# Reading a Nanobody Interface, One Mutation at a Time

The target is calpastatin from Mycolicibacterium, and the sequence shown may be a single domain of it. The binder is a nanobody.

Target sequence: MDDDPYDLERFVIEQDRDGNFERAVNELRAGRKRSDWIWFVFPQLHRDDLKPYSARFAIRSREEAIAYLEHDVLGPRLRRCTRLVARSGAVSARVLMGSSVDESKLKSSMTLFAEVSGEDDDFVAVLREYFPGGRDQETLKKLKPTSPRLQESSQTKHRRRRWPRRRRTED

Starting binder sequence: QVQLQESGGGLVQAGGSLRLSCAASGSTSSIDDMGWYRQAPGKQRELVAVIYGRGTNYADSVKGRFTISRDNAKNTVYLQMDSLRPEDTAVYYCNALSLRRGPQDYWGQGTQVTVSS

Predicted complex (target, then binder):
């Protein structure tokens, strides 16, 4: 129970439902998204204007995104799909994703995970290849600390680059 | 098919509290998520709070003031709204999401919450 405080299981269940994850992999490998899986394969940071299905798969905090990357199933799956995007050879993210809406969702997702991973090469590669004009500013804005209580400490700043790279069987 | 019945709305002074309830009936075993959305005059409907299994999601504007809870035996979701502000004035809609045969939304008719200054 408390070993999943963010209910990340919701992603595993949906990715496993009806072969959704395998379908996502196959479509990315083929160079074109053709079915509806982006919400739970490339999750984005929460926004108040999300419809119920999108809200279910929104990442609600920096800490949840970190836990997602550290998850034994979800982390490797996200990185696999991210590498397929980076190596797809598509002329643009819009062509690969099939719409400007899903292109924007991909940008938001890669922005989120690049930020919380400390600029991990996997996510940066997608941003560099397909989004050279910049990152998703709304995601960056929501990830900034805004509390006055904590922002002027001159003691020690803790970088979030401390989770280890794992030697997983990753494709 | 799912029917949702909201209750508990009304007029309250700023700083006050209200508790909304939403009871689900019909094919309730198919419901995965329940929650609350709101629509202020001239604005788009926006998320307030949702329960996903054991997880929750709150709009930034209501964190720390609103609490969502669910009674699974009654298929009822509650929204405790404390420290109400005039900007919380809106129609509040209950939502149920079913994933059994693809995503399906069900909405209540809405209940008015008016917060006077």
């Amino acid at each position: 129970m408390d070993d999943d405080p963010y209910d990340l299981e919701r992603f595993v269940i949906e990715q496993d439902r009806d072969g959704n994850f395998e379908r996502a992999v196959n479509e990315l490998r083929a160079g074109r998204k053709r079915s509806d899986w982006i919400w739970f394969v490339f999750p984005q940071l929460h926004r108040d204007d999300l419809k119920p299905y999108s809200a279910r798969f929104a990442i609600r905090s920096r800490e949840e995104a970190i836990a997602y990357l550290e998850h034994d199933v979800l982390g490797p799956r996200l990185r696999r799909c991210t590498r397929l995007v980076a190596r797809s050879g598509a002329v643009s993210a819009r062509v690969l994703m099939g719409s400007s809406v899903d292109e924007s969702k991909l940008k938001s997702s890669m922005t989120l995970f690049a930020e919380v991973s400390g600029e991990d090469d996997d996510f940066v590669a997608v941003l560099r290849e397909y989004f050279p004009g910049g990152r998703d500013q709304e995601t960056l804005k929501k990830l900034k600390p805004t509390s006055p209580r904590l922002q002027e400490s001159s003691q020690t700043k803790h970088r979030r680059r401390r989770w280890p790279r794992r030697r997983r069987t990753e494709d | 098919q799912v029917q949702l019945q909201e209750s508990g709305g009304g007029l309250v002074q700023a700083g006050g509290s209200l508790r909304l309830s939403c009871a689900a009936s019909g094919s309730t075993s198919s419901i995965d998520d329940m929650g609350w959305y709101r629509q202020a005059p001239g604005k788009q409907r926006e998320l307030v709070a949702v329960i996903y299994g054991r997880g929750t999601n709150y709009a930034d504007s209501v964190k720390g003031r609103f609490t969502i809870s669910r009674d699974n035996a009654k298929n009822t979701v509650y929204l405790q709204m404390d420290s109400l502000r005039p900007e919380d004035t809106a129609v509040y809609y209950c939502n149920a999401l079913s994933l059994r045969r693809g995503p399906q939304d069900y909405w209540g008719q809405g209940t008015q919450v008016t917060v006077s200054s």

Residues are numbered sequentially along each chain, not by an antibody scheme. All structures and outcomes here are computed, not measured, so experiments might disagree.

The site on the target mixes helix and loop. Its helical part offers Arg10, Pro52, Tyr53, Ala55, Arg56 and Lys142; its loops offer Asp4, Asp7, His46, Asp48 and Arg60. That makes a surface of positive charge, some negative charge, and a patch around Pro52 and Tyr53. The nanobody meets it with its three variable loops (the CDRs) and part of its framework.

Each mutation below is made on the working design, which changes only when a new design is predicted to be better.

## L99F

Position 99 is in the binder's CDR3. What happens when its leucine becomes phenylalanine, which is also hydrophobic but larger and aromatic?

Result: The calculation strongly disfavors it, and the working design stays as it is. Binder Leu99 lies against the target's Tyr53 and Arg56. With Phe99, the model can no longer place the complex with confidence, so no new contacts can be read. The larger ring may simply not fit the space leucine fills.

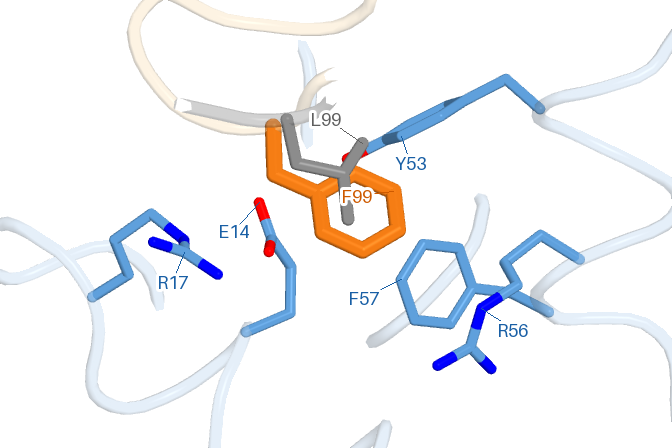
Close-up of L99F, with the old side chain gray, the new one orange and target residues, including Tyr53 and Arg56, blue. Only one of the repeated predictions is pictured each time, with dashes for its possible hydrogen bonds; the text counts only contacts that most of the models share.

## L99P

What if the same CDR3 leucine becomes proline, a smaller side chain that also stiffens the backbone?

Result: Another large predicted loss, so Leu99 remains. The leucine's contacts with the target's Tyr53 and Arg56 have no reliable replacement, because the placement of the binder becomes uncertain. Proline's rigidity may be unwelcome in this loop.

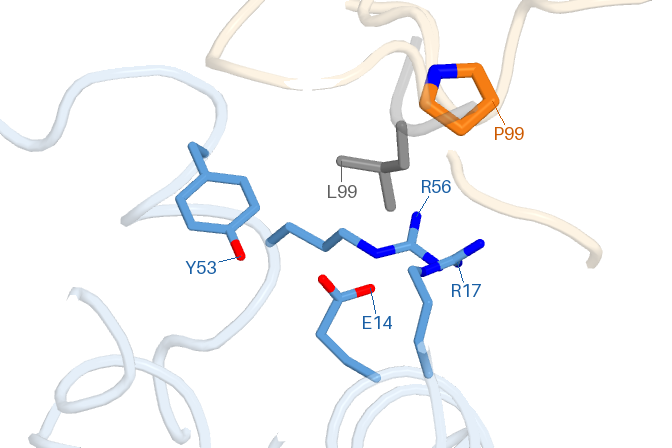
Close-up of L99P, laid onto the earlier design's pose, near target residues Tyr53 and Arg56.

## Y58K

Position 58 is at the end of CDR2. Does it matter if its tyrosine becomes a positively charged lysine?

Result: No real change is predicted, and the working design is kept. Tyr58 only grazes the target's His46, and Lys58 has no lasting contact with the target. Elsewhere, binder Arg54 forms a salt bridge with the target's Asp7, yet the overall prediction does not move. With so little contact at position 58, there is probably little to lose there.

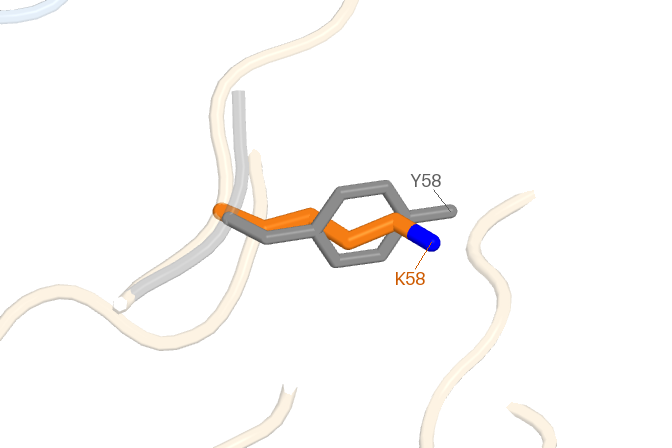
Close-up of Y58K, where no target residue is close enough to be drawn.

## G55L

Position 55, also in CDR2, is a glycine. What follows from giving it leucine's bulky hydrophobic side chain?

Result: The calculation disfavors this design, and Gly55 stays. The glycine makes only marginal contact with the target's Asp7, but with Leu55 the modelled complex loses its confident arrangement. One possible reason is that leucine brings bulk to a spot where glycine has no side chain at all.

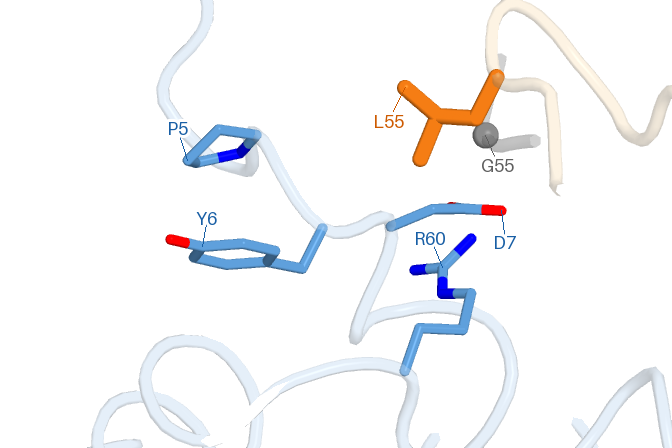
Close-up of G55L, with target residues Asp7 and Arg60 among those drawn.

## L97I

Leu97 is in CDR3. Isoleucine has the same number of atoms and is just as greasy, but branches closer to the backbone. Is the exchange harmless?

Result: Far from it: this is a large predicted loss, and the working design is unchanged. Leu97 touches the target's Tyr53 and Arg56, whereas the Ile97 design has no dependable pose from which to read contacts. Since size and polarity barely change, the side chain's shape is the likelier issue.

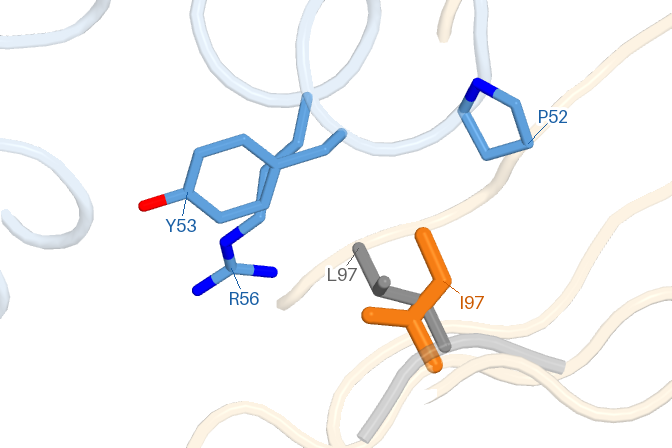
Close-up of L97I beside target residues Pro52, Tyr53 and Arg56.

## L99K

Back at position 99 in CDR3, how does the interface respond to a long, positively charged lysine?

Result: It is strongly disfavored, and leucine is retained. The contacts Leu99 makes with the target's Tyr53 and Arg56 give way to an uncertain pose. Lysine would bring positive charge towards Arg56, which is also positive, so repulsion may contribute.

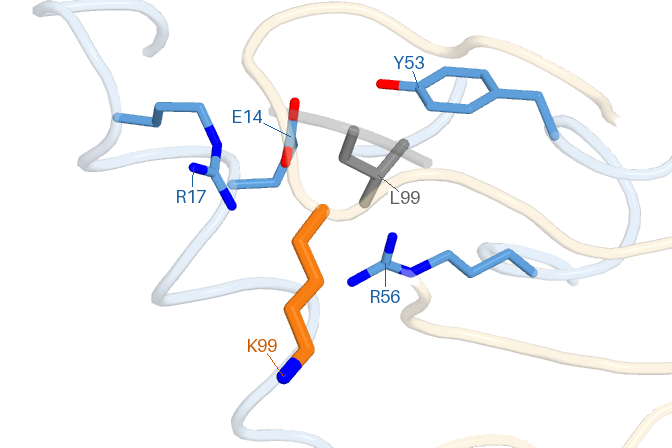
Close-up of L99K, with target residues Glu14, Arg17, Tyr53 and Arg56.

## L99S

And what if position 99 carries serine, which is small and polar?

Result: The prediction is again much worse, so the working design holds. Leu99's contact with the target's Tyr53 and Arg56 cannot be traced in the variant, whose pose is not trustworthy. Serine is probably too small and too polar to replace leucine's greasy surface.

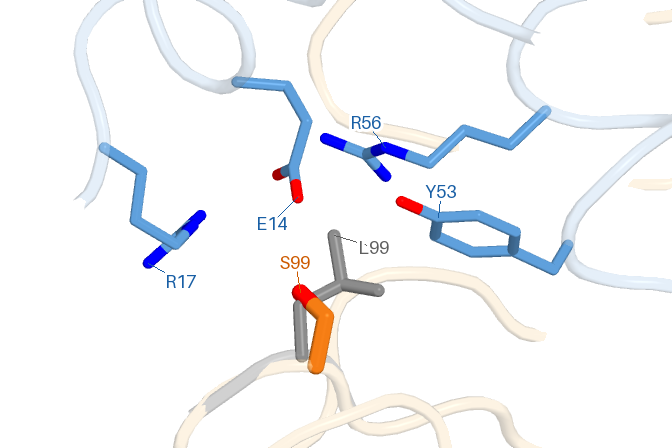
Close-up of L99S, laid onto the earlier design's pose, near target residues Tyr53 and Arg56.

## N57L

Position 57 is in CDR2. What is the effect of trading its polar asparagine for hydrophobic leucine?

Result: This brings a large predicted gain, and N57L joins the working design. Asn57 hydrogen-bonds to the target's His46 and also touches Arg60. Leu57 gives up that hydrogen bond but lies against His46, Ala55 and Arg60. Binder Arg54 gains a salt bridge with the target's Asp7, while binder Leu47 loses its side-chain contact with His46. The added hydrophobic contact may outweigh the lost hydrogen bond. The salt bridge alone is a weaker explanation, as it also appears with Y58K, without a predicted benefit.

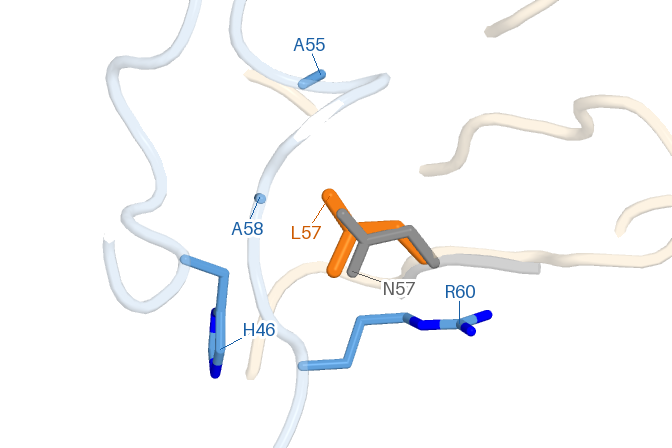
Close-up of N57L, with target residues His46, Ala55, Ala58 and Arg60.

## Y52F

Tyr52 is another CDR2 residue. Phenylalanine keeps the aromatic ring but drops the hydroxyl group. Does that help or hurt?

Result: The calculation favors it, and Y52F is carried forward alongside N57L. In the working design, Tyr52 rests against the target's Arg10 and Arg56 and hydrogen-bonds to Arg60. Phe52 keeps the first two contacts and meets Arg60 through packing instead. The aromatic ring seems to matter more here than the hydroxyl.

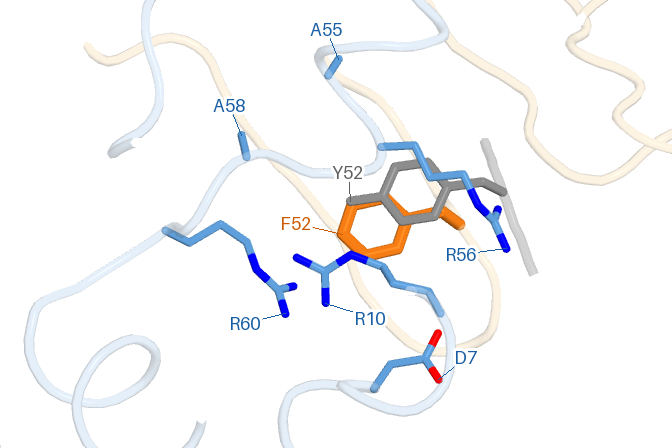
Close-up of Y52F, with target residues Arg10, Arg56 and Arg60 among those drawn.

## P103M

Pro103 is in CDR3. How does the design fare with methionine, a longer and more flexible side chain?

Result: A large loss is predicted, and Pro103 stays. Both residues touch the target's Tyr53, but with Met103 the neighboring binder residue Asp105 loses its contact with the target's Pro52. Losing proline's rigidity may disturb the loop.

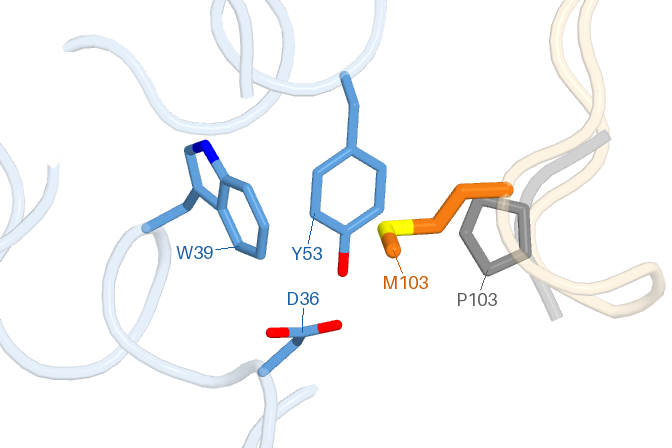
Close-up of P103M, with target residues Asp36, Trp39 and Tyr53.

## R101K

Arg101 is also in CDR3. Does it matter if lysine, with the same positive charge, takes its place?

Result: The prediction is essentially level, so the working design is kept. Neither Arg101 nor Lys101 has a stable contact with the target, and the charge is preserved, which fits the lack of effect.

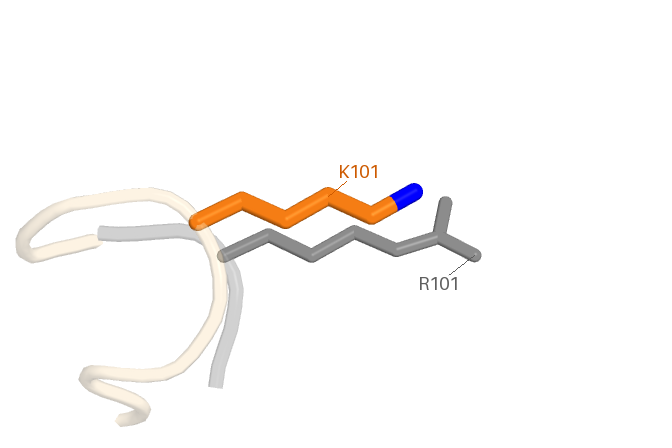
Close-up of R101K, where no target residue is close enough to be drawn.

## D33P

Asp33 is in CDR1. What becomes of the design if this negatively charged residue is replaced by uncharged proline?

Result: The calculation strongly disfavors the change, and Asp33 remains. It forms a salt bridge with the target's Arg56, which proline cannot do. The variant also lacks a confident pose. Loss of the charge pairing is a plausible cause.

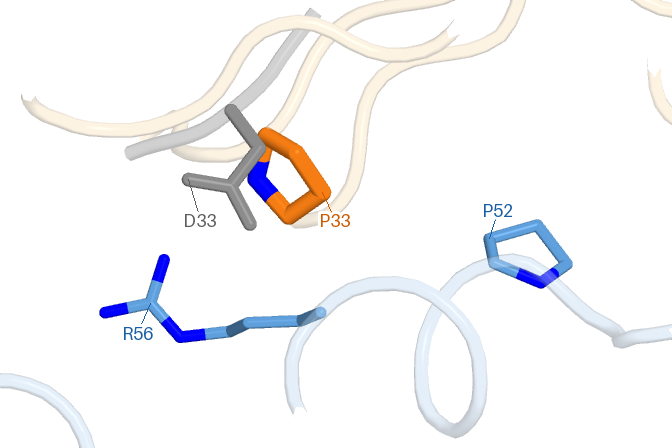
Close-up of D33P beside target residues Pro52 and Arg56.

## Y58L

Position 58 in CDR2 now goes from tyrosine to leucine. Does a hydrophobic side chain do anything here?

Result: Nothing much, according to the prediction, and the working design stands. Neither Tyr58 nor Leu58 holds a steady contact with the target, so this position probably lies outside the working part of the interface.

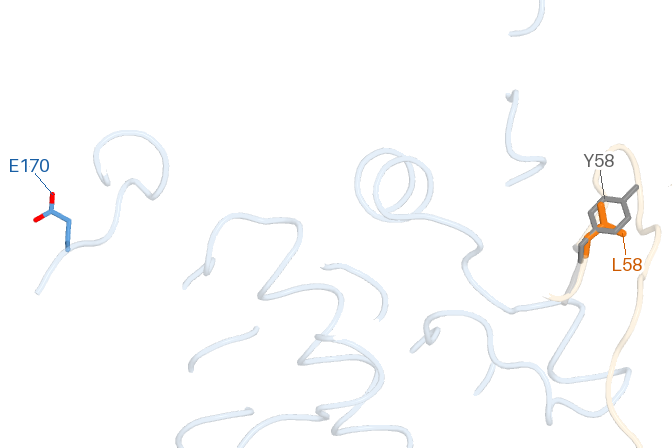
Close-up of Y58L, with target residue Glu170.

## P103A

At position 103 in CDR3, what does alanine do, being small and free of proline's ring?

Result: There is a predicted loss, and proline is kept. The contact with the target's Tyr53 survives, so the listed contacts do not explain the drop. Alanine's smaller surface and its more flexible backbone are both possible reasons.

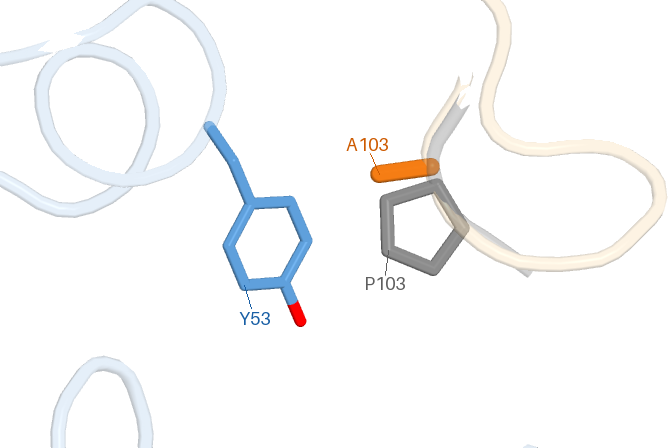
Close-up of P103A beside target residue Tyr53.

## P103I

Would isoleucine, bulkier and more hydrophobic than alanine, suit position 103?

Result: The calculation disfavors this one too, leaving Pro103 in place. Ile103 still reaches the target's Tyr53, and binder Leu97 gains contact with Arg56. Against that, binder Thr56 loses its backbone hydrogen bond to Arg60, and Leu57 loses touch with Ala55. As proline's rigidity is missing from every substitute tried here, it may be what counts.

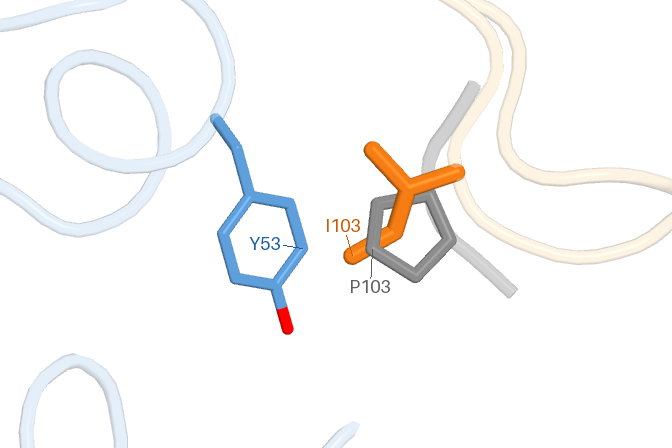
Close-up of P103I beside target residue Tyr53.

## T56Y

Thr56 is in CDR2. What changes when its small side chain becomes a large aromatic one?

Result: The outcome is about even, and the working design is unchanged. Thr56 uses its backbone to hydrogen-bond to the target's Arg60, and Tyr56 does the same. That probably explains why the side chain matters little.

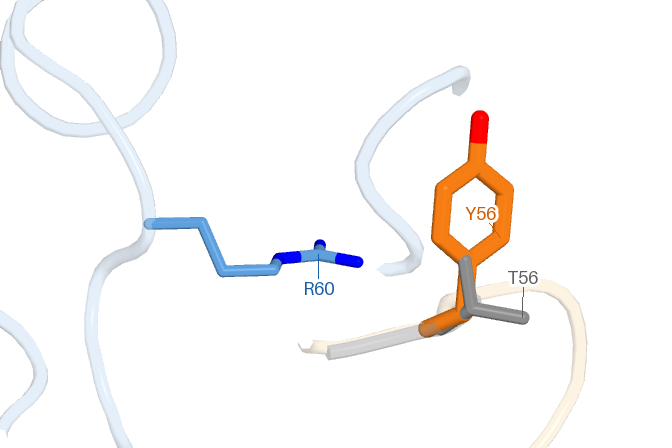
Close-up of T56Y beside target residue Arg60.

## R54P

Arg54 is in CDR2 as well. Can proline, which has no charge, stand in for it?

Result: The prediction is worse, and Arg54 stays. Its side chain hydrogen-bonds to the backbone of the target's Asp4 and forms a salt bridge with Asp7. Pro54 merely rests against Asp7, though binder Leu97 picks up contact with Arg56. Losing a positive charge beside acidic residues is a likely reason.

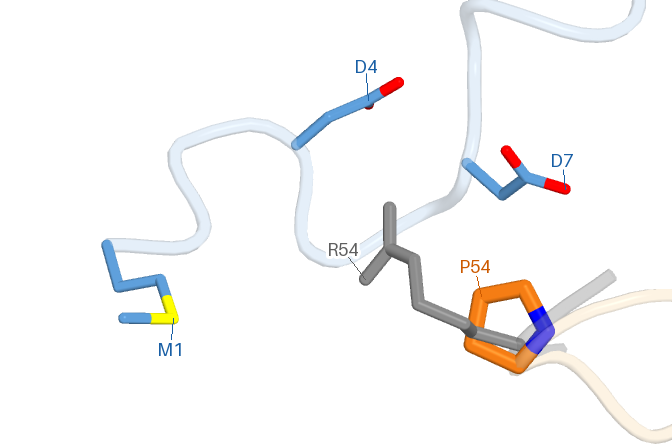
Close-up of R54P, with target residues Met1, Asp4 and Asp7.

## The overall best design

The best design carries N57L and Y52F, and is predicted to be far better than the starting point.

Final binder sequence: QVQLQESGGGLVQAGGSLRLSCAASGSTSSIDDMGWYRQAPGKQRELVAVIFGRGTLYADSVKGRFTISRDNAKNTVYLQMDSLRPEDTAVYYCNALSLRRGPQDYWGQGTQVTVSS

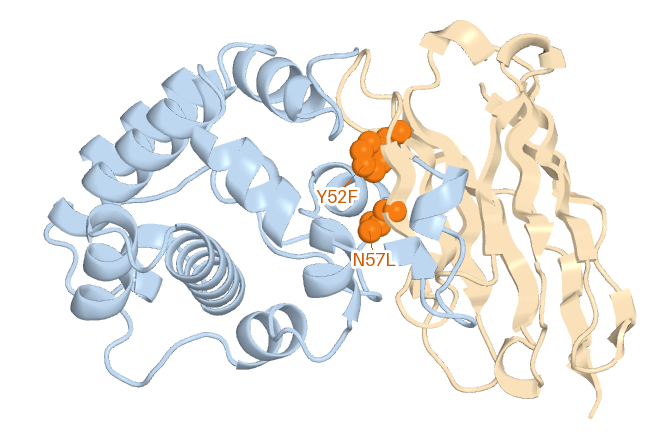
The whole final complex, with the target pale blue, the binder pale orange, and the side chains that differ from the start as orange spheres.

## What this target wants from a binder

The predictions favor matching each part of the site with its own chemistry. Around the target's Tyr53 and Arg56, they favor leucine at binder positions 97 and 99. Position 99 rejects larger, smaller, rigid and charged substitutes alike, while position 97 is tested only with isoleucine.

The target's arginines favor two kinds of partner: a negative charge at Asp33, which pairs with Arg56, and an aromatic ring at position 52, where phenylalanine is preferred to tyrosine. At position 57, a hydrophobic leucine against His46, Ala55 and Arg60 is preferred to asparagine. Near the target's acidic Asp4 and Asp7, a positive charge at position 54 looks useful.

Proline is the best residue tried at position 103, perhaps for its rigidity, and glycine at 55 is preferred to bulky leucine. Positions 56, 58 and 101 tolerate the changes tried, so they offer little leverage here. Binder Tyr37, Asn95, Asp105 and Trp107 all touch the target's Pro52 but are never mutated, so their importance remains open. The main things to avoid are disturbing the CDR3 leucines and removing the charges that pair with the target.